Nanobody mutations at the surface of a PadR family regulator

The target is a PadR family transcriptional regulator, a type of DNA-binding protein, and the sequence used may represent a single domain. The binding site is mostly helical. It includes a stretch near the N-terminus, an adjoining loop and helix, and the C-terminal helix with its short tail, and it mixes hydrophobic and charged side chains.

Target sequence: MDDLTGLQRDLLFAVAGQDDPHYLAIKQDLQAYYEKAIYNGHDREFRTRRLFPNLDTLIEKELVERERRGQDMDRYHVTDEGYRVIDERHAWERERVDR

The binder is a 119-residue nanobody with this starting sequence: EVQLLESGGGLVQPGGSLRLSCAASGRNFRSLYLAWFRQAPGKERELVSEISFSSSTRYADSVKGRFTISRDNSKNTLYLQMNSLKPEDTAVYYCNAVAIRFGSLVSYWGQGTLVTVSS

Residues are numbered sequentially along each chain, not by an antibody scheme. All structures and binding effects are model predictions, and experiments might show something different. Each step mutates the parent, meaning the best design so far, and is compared with it.

The first step is Y33L in CDR1, where the binder's tyrosine lies against target Arg94 and hydrogen-bonds to it. No appreciable change in affinity is expected, and the starting design remains the parent. The leucine loses those contacts and only grazes target His90, which suggests that the hydrogen bond contributes little.

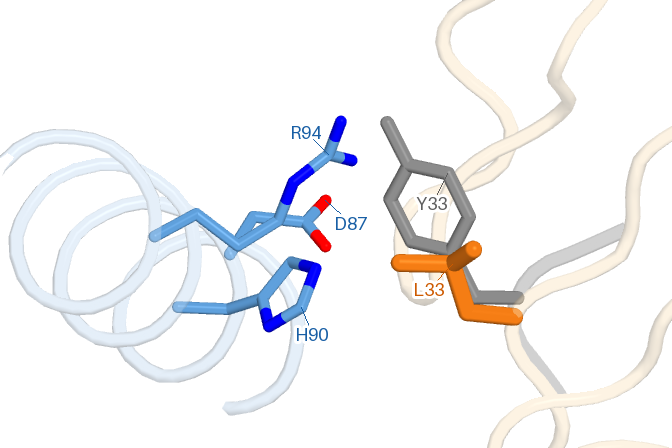
Y33L is shown with the old side chain in gray, the new one in orange, and target Asp87, His90 and Arg94 in blue. Throughout, dashed lines are the polar contacts of just the one model drawn; the text goes by what most predictions agree on, which may be fewer bonds.

Next comes N28K/S104R. Binder Asn28 in CDR1 brushes target Ala16, Gln18 and Asp19, while Ser104 in CDR3 has no stable contact. The pair is expected to enhance affinity and becomes the parent. Lys28 only skims Gln18 and Asp19, Arg104 has no stable partner either, and binder Arg27 and Phe102 lose some packing. The contacts therefore do not explain the gain. Added positive charge may suit this acidic target, but neither mutation can be credited individually.

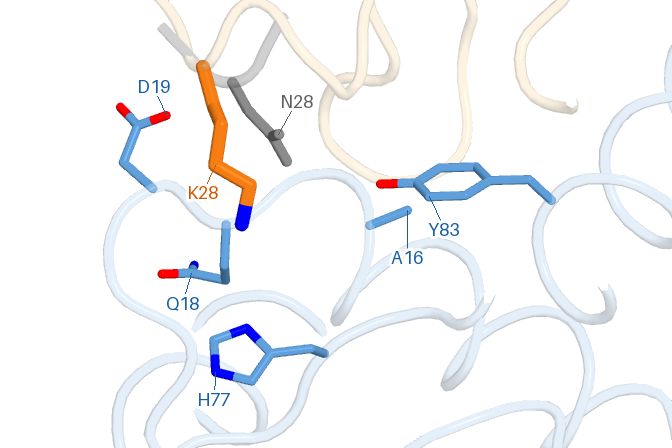
N28K is shown near target Ala16, Gln18 and Asp19.

F53D replaces a CDR2 phenylalanine that rests on target Tyr83, Ile86 and Asp87 and hydrogen-bonds to Asp87 through its backbone. The variant scores far below the parent and is dropped. No reliable binding pose emerges. Aspartate probably fails on two grounds: it removes the ring covering a hydrophobic patch, and it brings a negative charge close to Asp87.

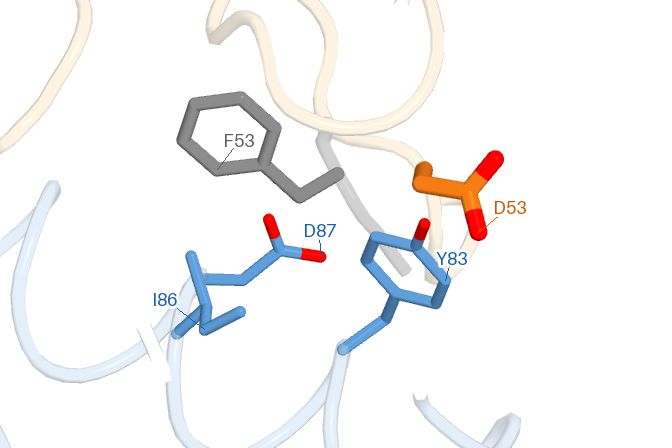
F53D is shown with target Tyr83, Ile86 and Asp87.

In Y33W/S107T, the binder gives up the tyrosine on target Arg94 and a CDR3 serine that hydrogen-bonds to the backbone of target Asp98. These mutations are expected to reduce affinity and are not kept. Trp33 settles on target Asp87 and His90, and Thr107 has no lasting contact. Binder Phe37 and Asn96 also let go of target Arg99, and Leu105 stops packing on Glu93. A looser hold on the target's C-terminal end is a plausible cause, and either mutation could be responsible.

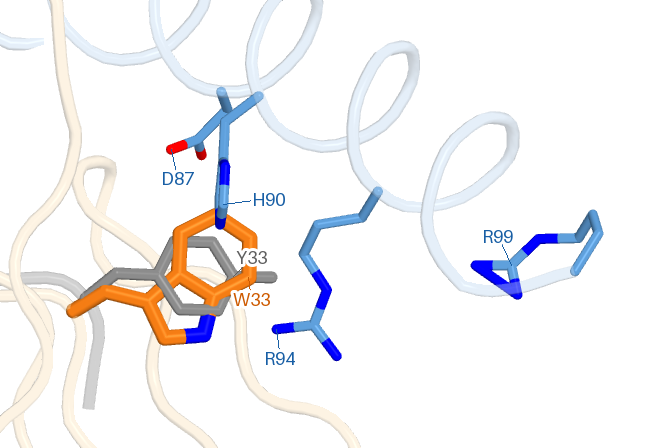
Y33W is shown with target Asp87, His90, Arg94 and Arg99.

The following step is A35W/S54Y. Binder Ala35 has only a glancing contact with target Arg99. Ser54 in CDR2 sits against target Tyr83 and Arg84 and hydrogen-bonds to Asp87 through both backbone and side chain. A large reduction in affinity is expected, so the parent stays. Trp35 packs on Arg94 and Arg99 and Tyr54 on Asp80 and Arg84, but position 54 no longer bonds to Asp87. The new packing may be a poor exchange for those bonds, although the bulky tryptophan could also be at fault.

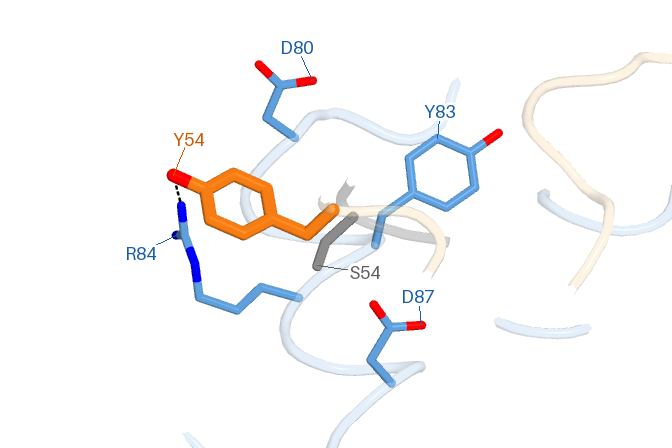
S54Y is shown with target Asp80, Tyr83, Arg84 and Asp87.

V98I adds one carbon to a CDR3 valine that, in this parent, packs against target Arg99. The variant scores above the parent and replaces it. Ile98 keeps that contact and also reaches target Arg94 and Val97, while binder Ile100 gains packing on Ala16. The longer side chain probably fills the space between Val97 and the nonpolar stems of the arginines more completely.

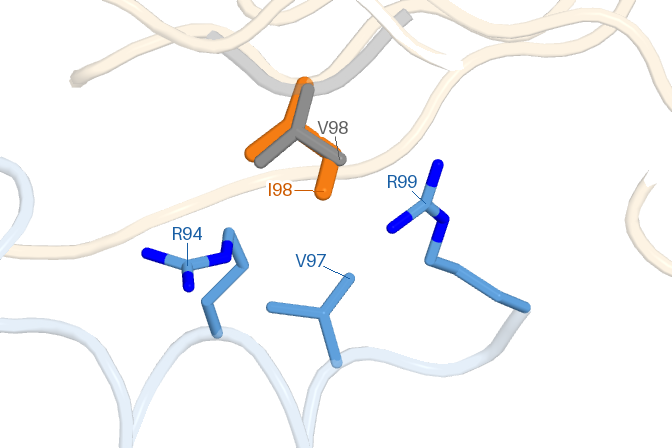
V98I is shown with target Arg94, Val97 and Arg99.

S54D/S107D changes the binder serines that hydrogen-bond to target Asp87 and to the backbone of target Asp98. Affinity is expected to fall sharply, and the pair is discarded. The complex has no dependable predicted pose. Both new carboxylates would lie near target aspartates, so repulsion is a likely explanation, though the two effects cannot be separated.

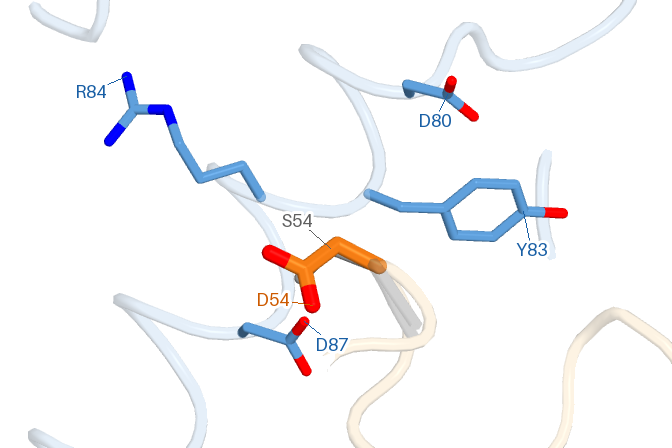
S54D is shown with target Asp80, Tyr83, Arg84 and Asp87.

G103L puts a side chain on a CDR3 glycine that makes only light contact with target Phe13 and Tyr33. This mutation is expected to enhance affinity and is carried forward. Leu103 nestles among target Asp10, Phe13, Ala14, Asp29, Leu30 and Tyr33. These residues form a largely hydrophobic pocket with acidic edges, and the gain likely comes from burying surface that glycine cannot cover.

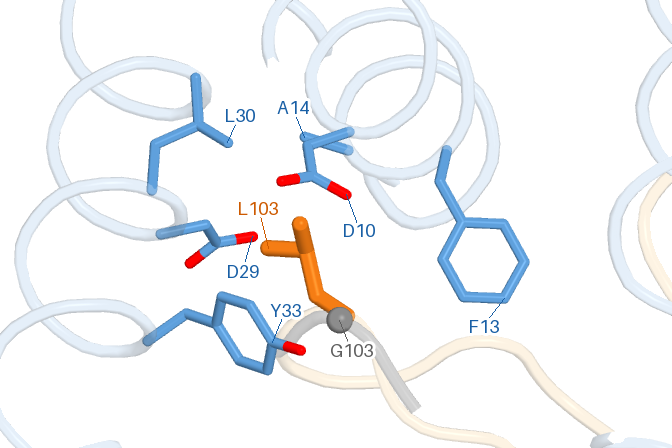
G103L is shown with target Asp10, Phe13, Ala14, Asp29, Leu30 and Tyr33.

S31L/F53H combines a change at binder Ser31, which grazes target Ala16 and Tyr83, with one at the phenylalanine lying on target Tyr83, Ile86 and Asp87. The result scores far below the parent and is set aside. The binder shifts on the target, Leu31 packs on Asp19, and binder Arg30 loses its salt bridge to Asp80. His53 still touches Tyr83 and forms a hydrogen bond to Asp87, but it no longer covers Ile86. Together with F53D, this suggests that position 53 needs a hydrophobic side chain, although Leu31 may contribute to the shift.

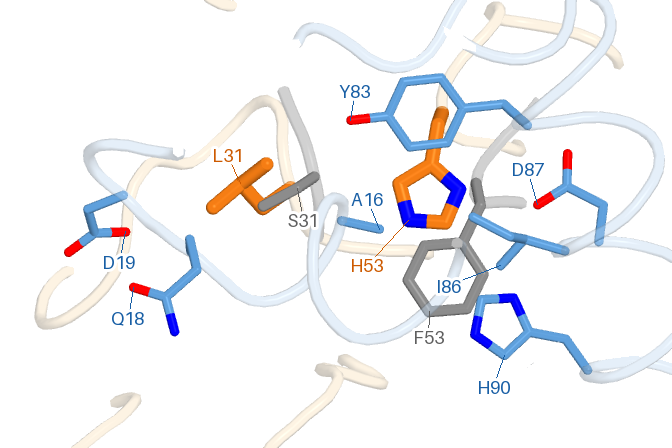
S31L/F53H is shown with target Ala16, Asp19, Tyr83, Ile86 and Asp87.

I98V restores the original valine in place of the binder isoleucine that contacts target Arg94, Val97 and Arg99. The reversion is expected to reduce affinity, and Ile98 is retained. Val98 merely brushes target His90, and binder Leu105 loses its packing on Arg94 and Val97. Other residues pick up contacts with His90 and Ile86, apparently without compensating. The extra carbon thus seems useful in both backgrounds, perhaps in part because it supports Leu105.

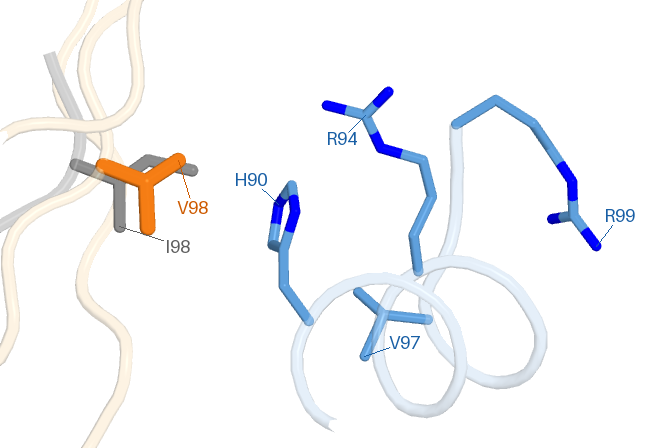
I98V is shown with target His90, Arg94, Val97 and Arg99.

The next step is K28R/F102N. In the current parent, binder Lys28 hydrogen-bonds to the backbone of target Gln18 and, through its own backbone, to Asp19. Phe102 in CDR3 rests on target Asp29. The variant scores about level with the parent, which is kept. Arg28 preserves the bond to Gln18 but not the one to Asp19, and Asn102 hydrogen-bonds to Asp29. With Leu103 in the pocket, position 102 appears to be an edge position where a polar contact can stand in for ring packing.

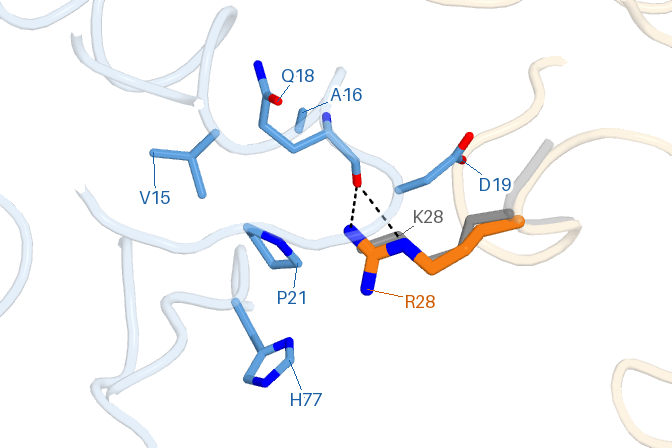
K28R is shown near target Ala16, Gln18 and Asp19.

L105F enlarges a CDR3 leucine that packs on target Phe13, Glu93, Arg94 and Val97 and makes a backbone hydrogen bond to Glu93. Expected affinity is essentially unchanged, and the mutation is not adopted. Phe105 still touches Phe13 and Glu93 but trades Arg94, Val97 and the hydrogen bond for Ile86, Arg89 and His90. Elsewhere, binder Glu50 gains a salt bridge to Arg94 while Phe37 leaves Arg99. The gains and losses seem to cancel.

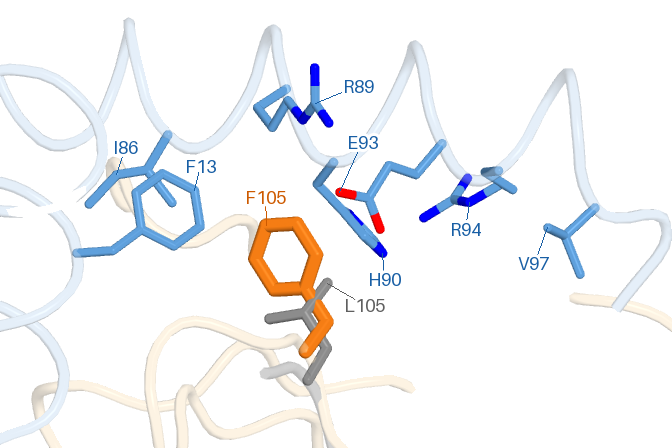
L105F is shown with target Phe13, Ile86, Arg89, His90, Glu93, Arg94 and Val97.

L103D alters the binder leucine seated among target Asp10, Phe13, Ala14, Asp29, Leu30 and Tyr33. It is expected to reduce affinity greatly and is rejected. Asp103 keeps only Tyr33 from that group and forms a salt bridge with target Lys36, while binder Phe102 takes over contacts with Asp10, Ala14 and Leu30. Binder Ile100 and Leu105 also lose some packing. A carboxylate is probably too costly to bury between two target aspartates, and the salt bridge does not appear to repay the disruption.

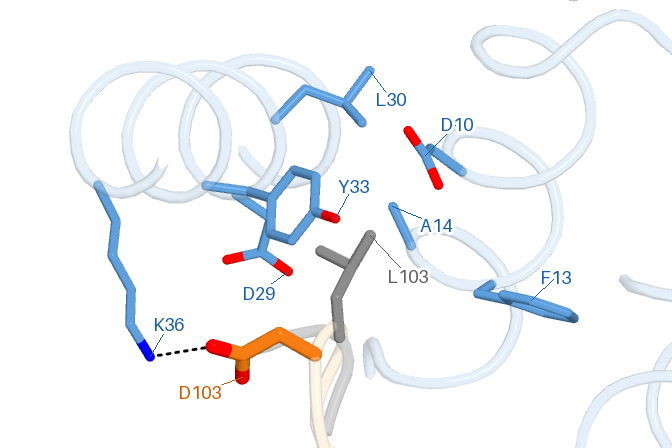
L103D is shown with target Asp10, Phe13, Ala14, Asp29, Leu30, Tyr33 and Lys36.

L103F exchanges the same pocket leucine for an aromatic residue. This variant scores below the parent, so leucine stays. Phe103 touches the same target residues, and binder Ile100 and Phe102 even gain packing, although Lys28 loses its bond to Gln18. The contacts offer no clear explanation. The larger, flat ring may simply fit the pocket less comfortably.

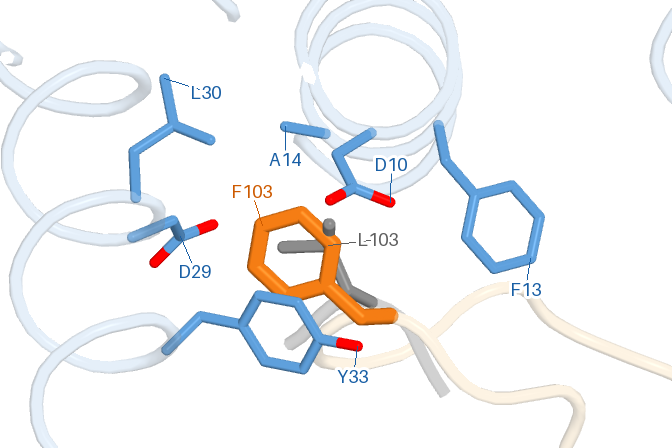
L103F is shown with target Asp10, Phe13, Ala14, Asp29, Leu30 and Tyr33.

K28R/L105F changes the binder lysine bonded to target Gln18 and Asp19 along with the leucine lying on target Phe13, Glu93, Arg94 and Val97. The combination scores on a par with the parent and does not displace it. Arg28 bonds to the Gln18 backbone and packs against Gln18 and Asp19, while Phe105 again turns toward Ile86, Arg89 and His90. Conservative substitutions appear to be tolerated at both positions without offering an advantage.

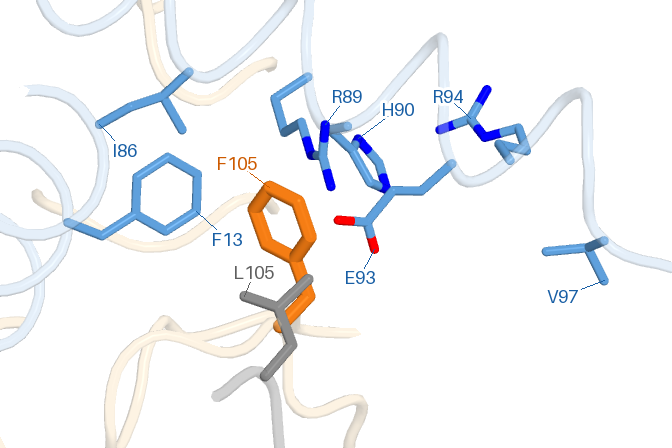
L105F is shown with target Phe13, Ile86, Arg89, His90, Glu93, Arg94 and Val97.

In Y33L/S107A, the binder's outgoing tyrosine packs on target Arg94, and its serine now only brushes target Val97, Asp98 and Arg99. Little change in affinity is expected, and the parent stands. Leu33 also packs on Arg94, and Ala107 makes the same faint contacts as the serine. Neither hydroxyl group seems important in this background.

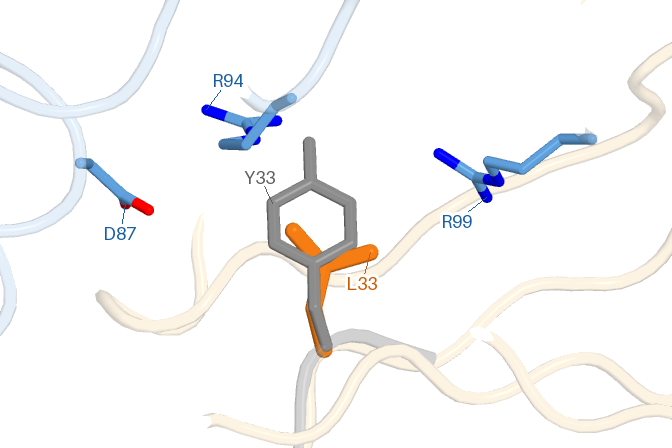
Y33L is shown with target Asp87, Arg94 and Arg99.

The best design overall carries N28K/V98I/G103L/S104R. It scores far above the starting nanobody, and its predicted interface is of moderate confidence.

Final sequence: EVQLLESGGGLVQPGGSLRLSCAASGRKFRSLYLAWFRQAPGKERELVSEISFSSSTRYADSVKGRFTISRDNSKNTLYLQMNSLKPEDTAVYYCNAIAIRFLRLVSYWGQGTLVTVSS

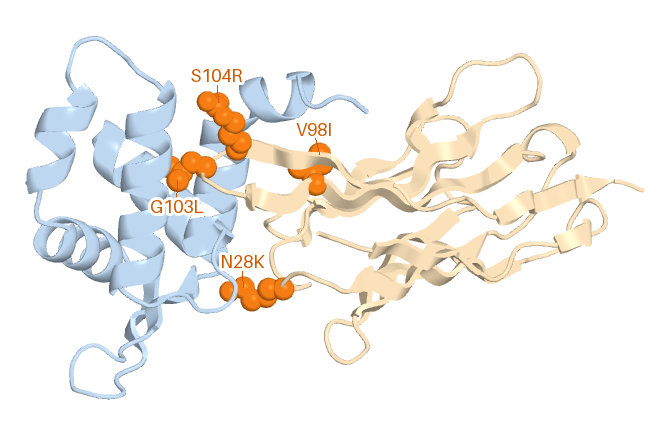
The final complex is shown with the target in pale blue, the binder in pale orange, and side chains that differ from the start as orange spheres.

The predictions favor a binder with well-fitted hydrophobic side chains at three places. Leucine at position 103 suits the pocket around target Phe13, Ala14, Leu30 and Tyr33 better than glycine, phenylalanine or aspartate. Isoleucine at 98 suits target Arg94, Val97 and Arg99 better than valine, and phenylalanine at 53 covers target Tyr83 and Ile86. Position 105 adds further packing and accepts leucine or phenylalanine.

Around these contacts, the favored design keeps binder Ser52 and Ser54 hydrogen-bonded to target Asp87. Binder Arg27 and Arg30 pair with target Asp19 and Asp80, and binder Glu50 with target Arg99. Lysine or arginine serves at 28, alongside arginine at 104, while positions 33, 102 and 107 allow some variation. The predictions argue against placing acidic residues near target Asp87 or in the pocket at 103, and against polar replacements for Phe53. Less certainly, because those mutations come in pairs, they also disfavor larger aromatic residues at binder positions 33, 35 and 54.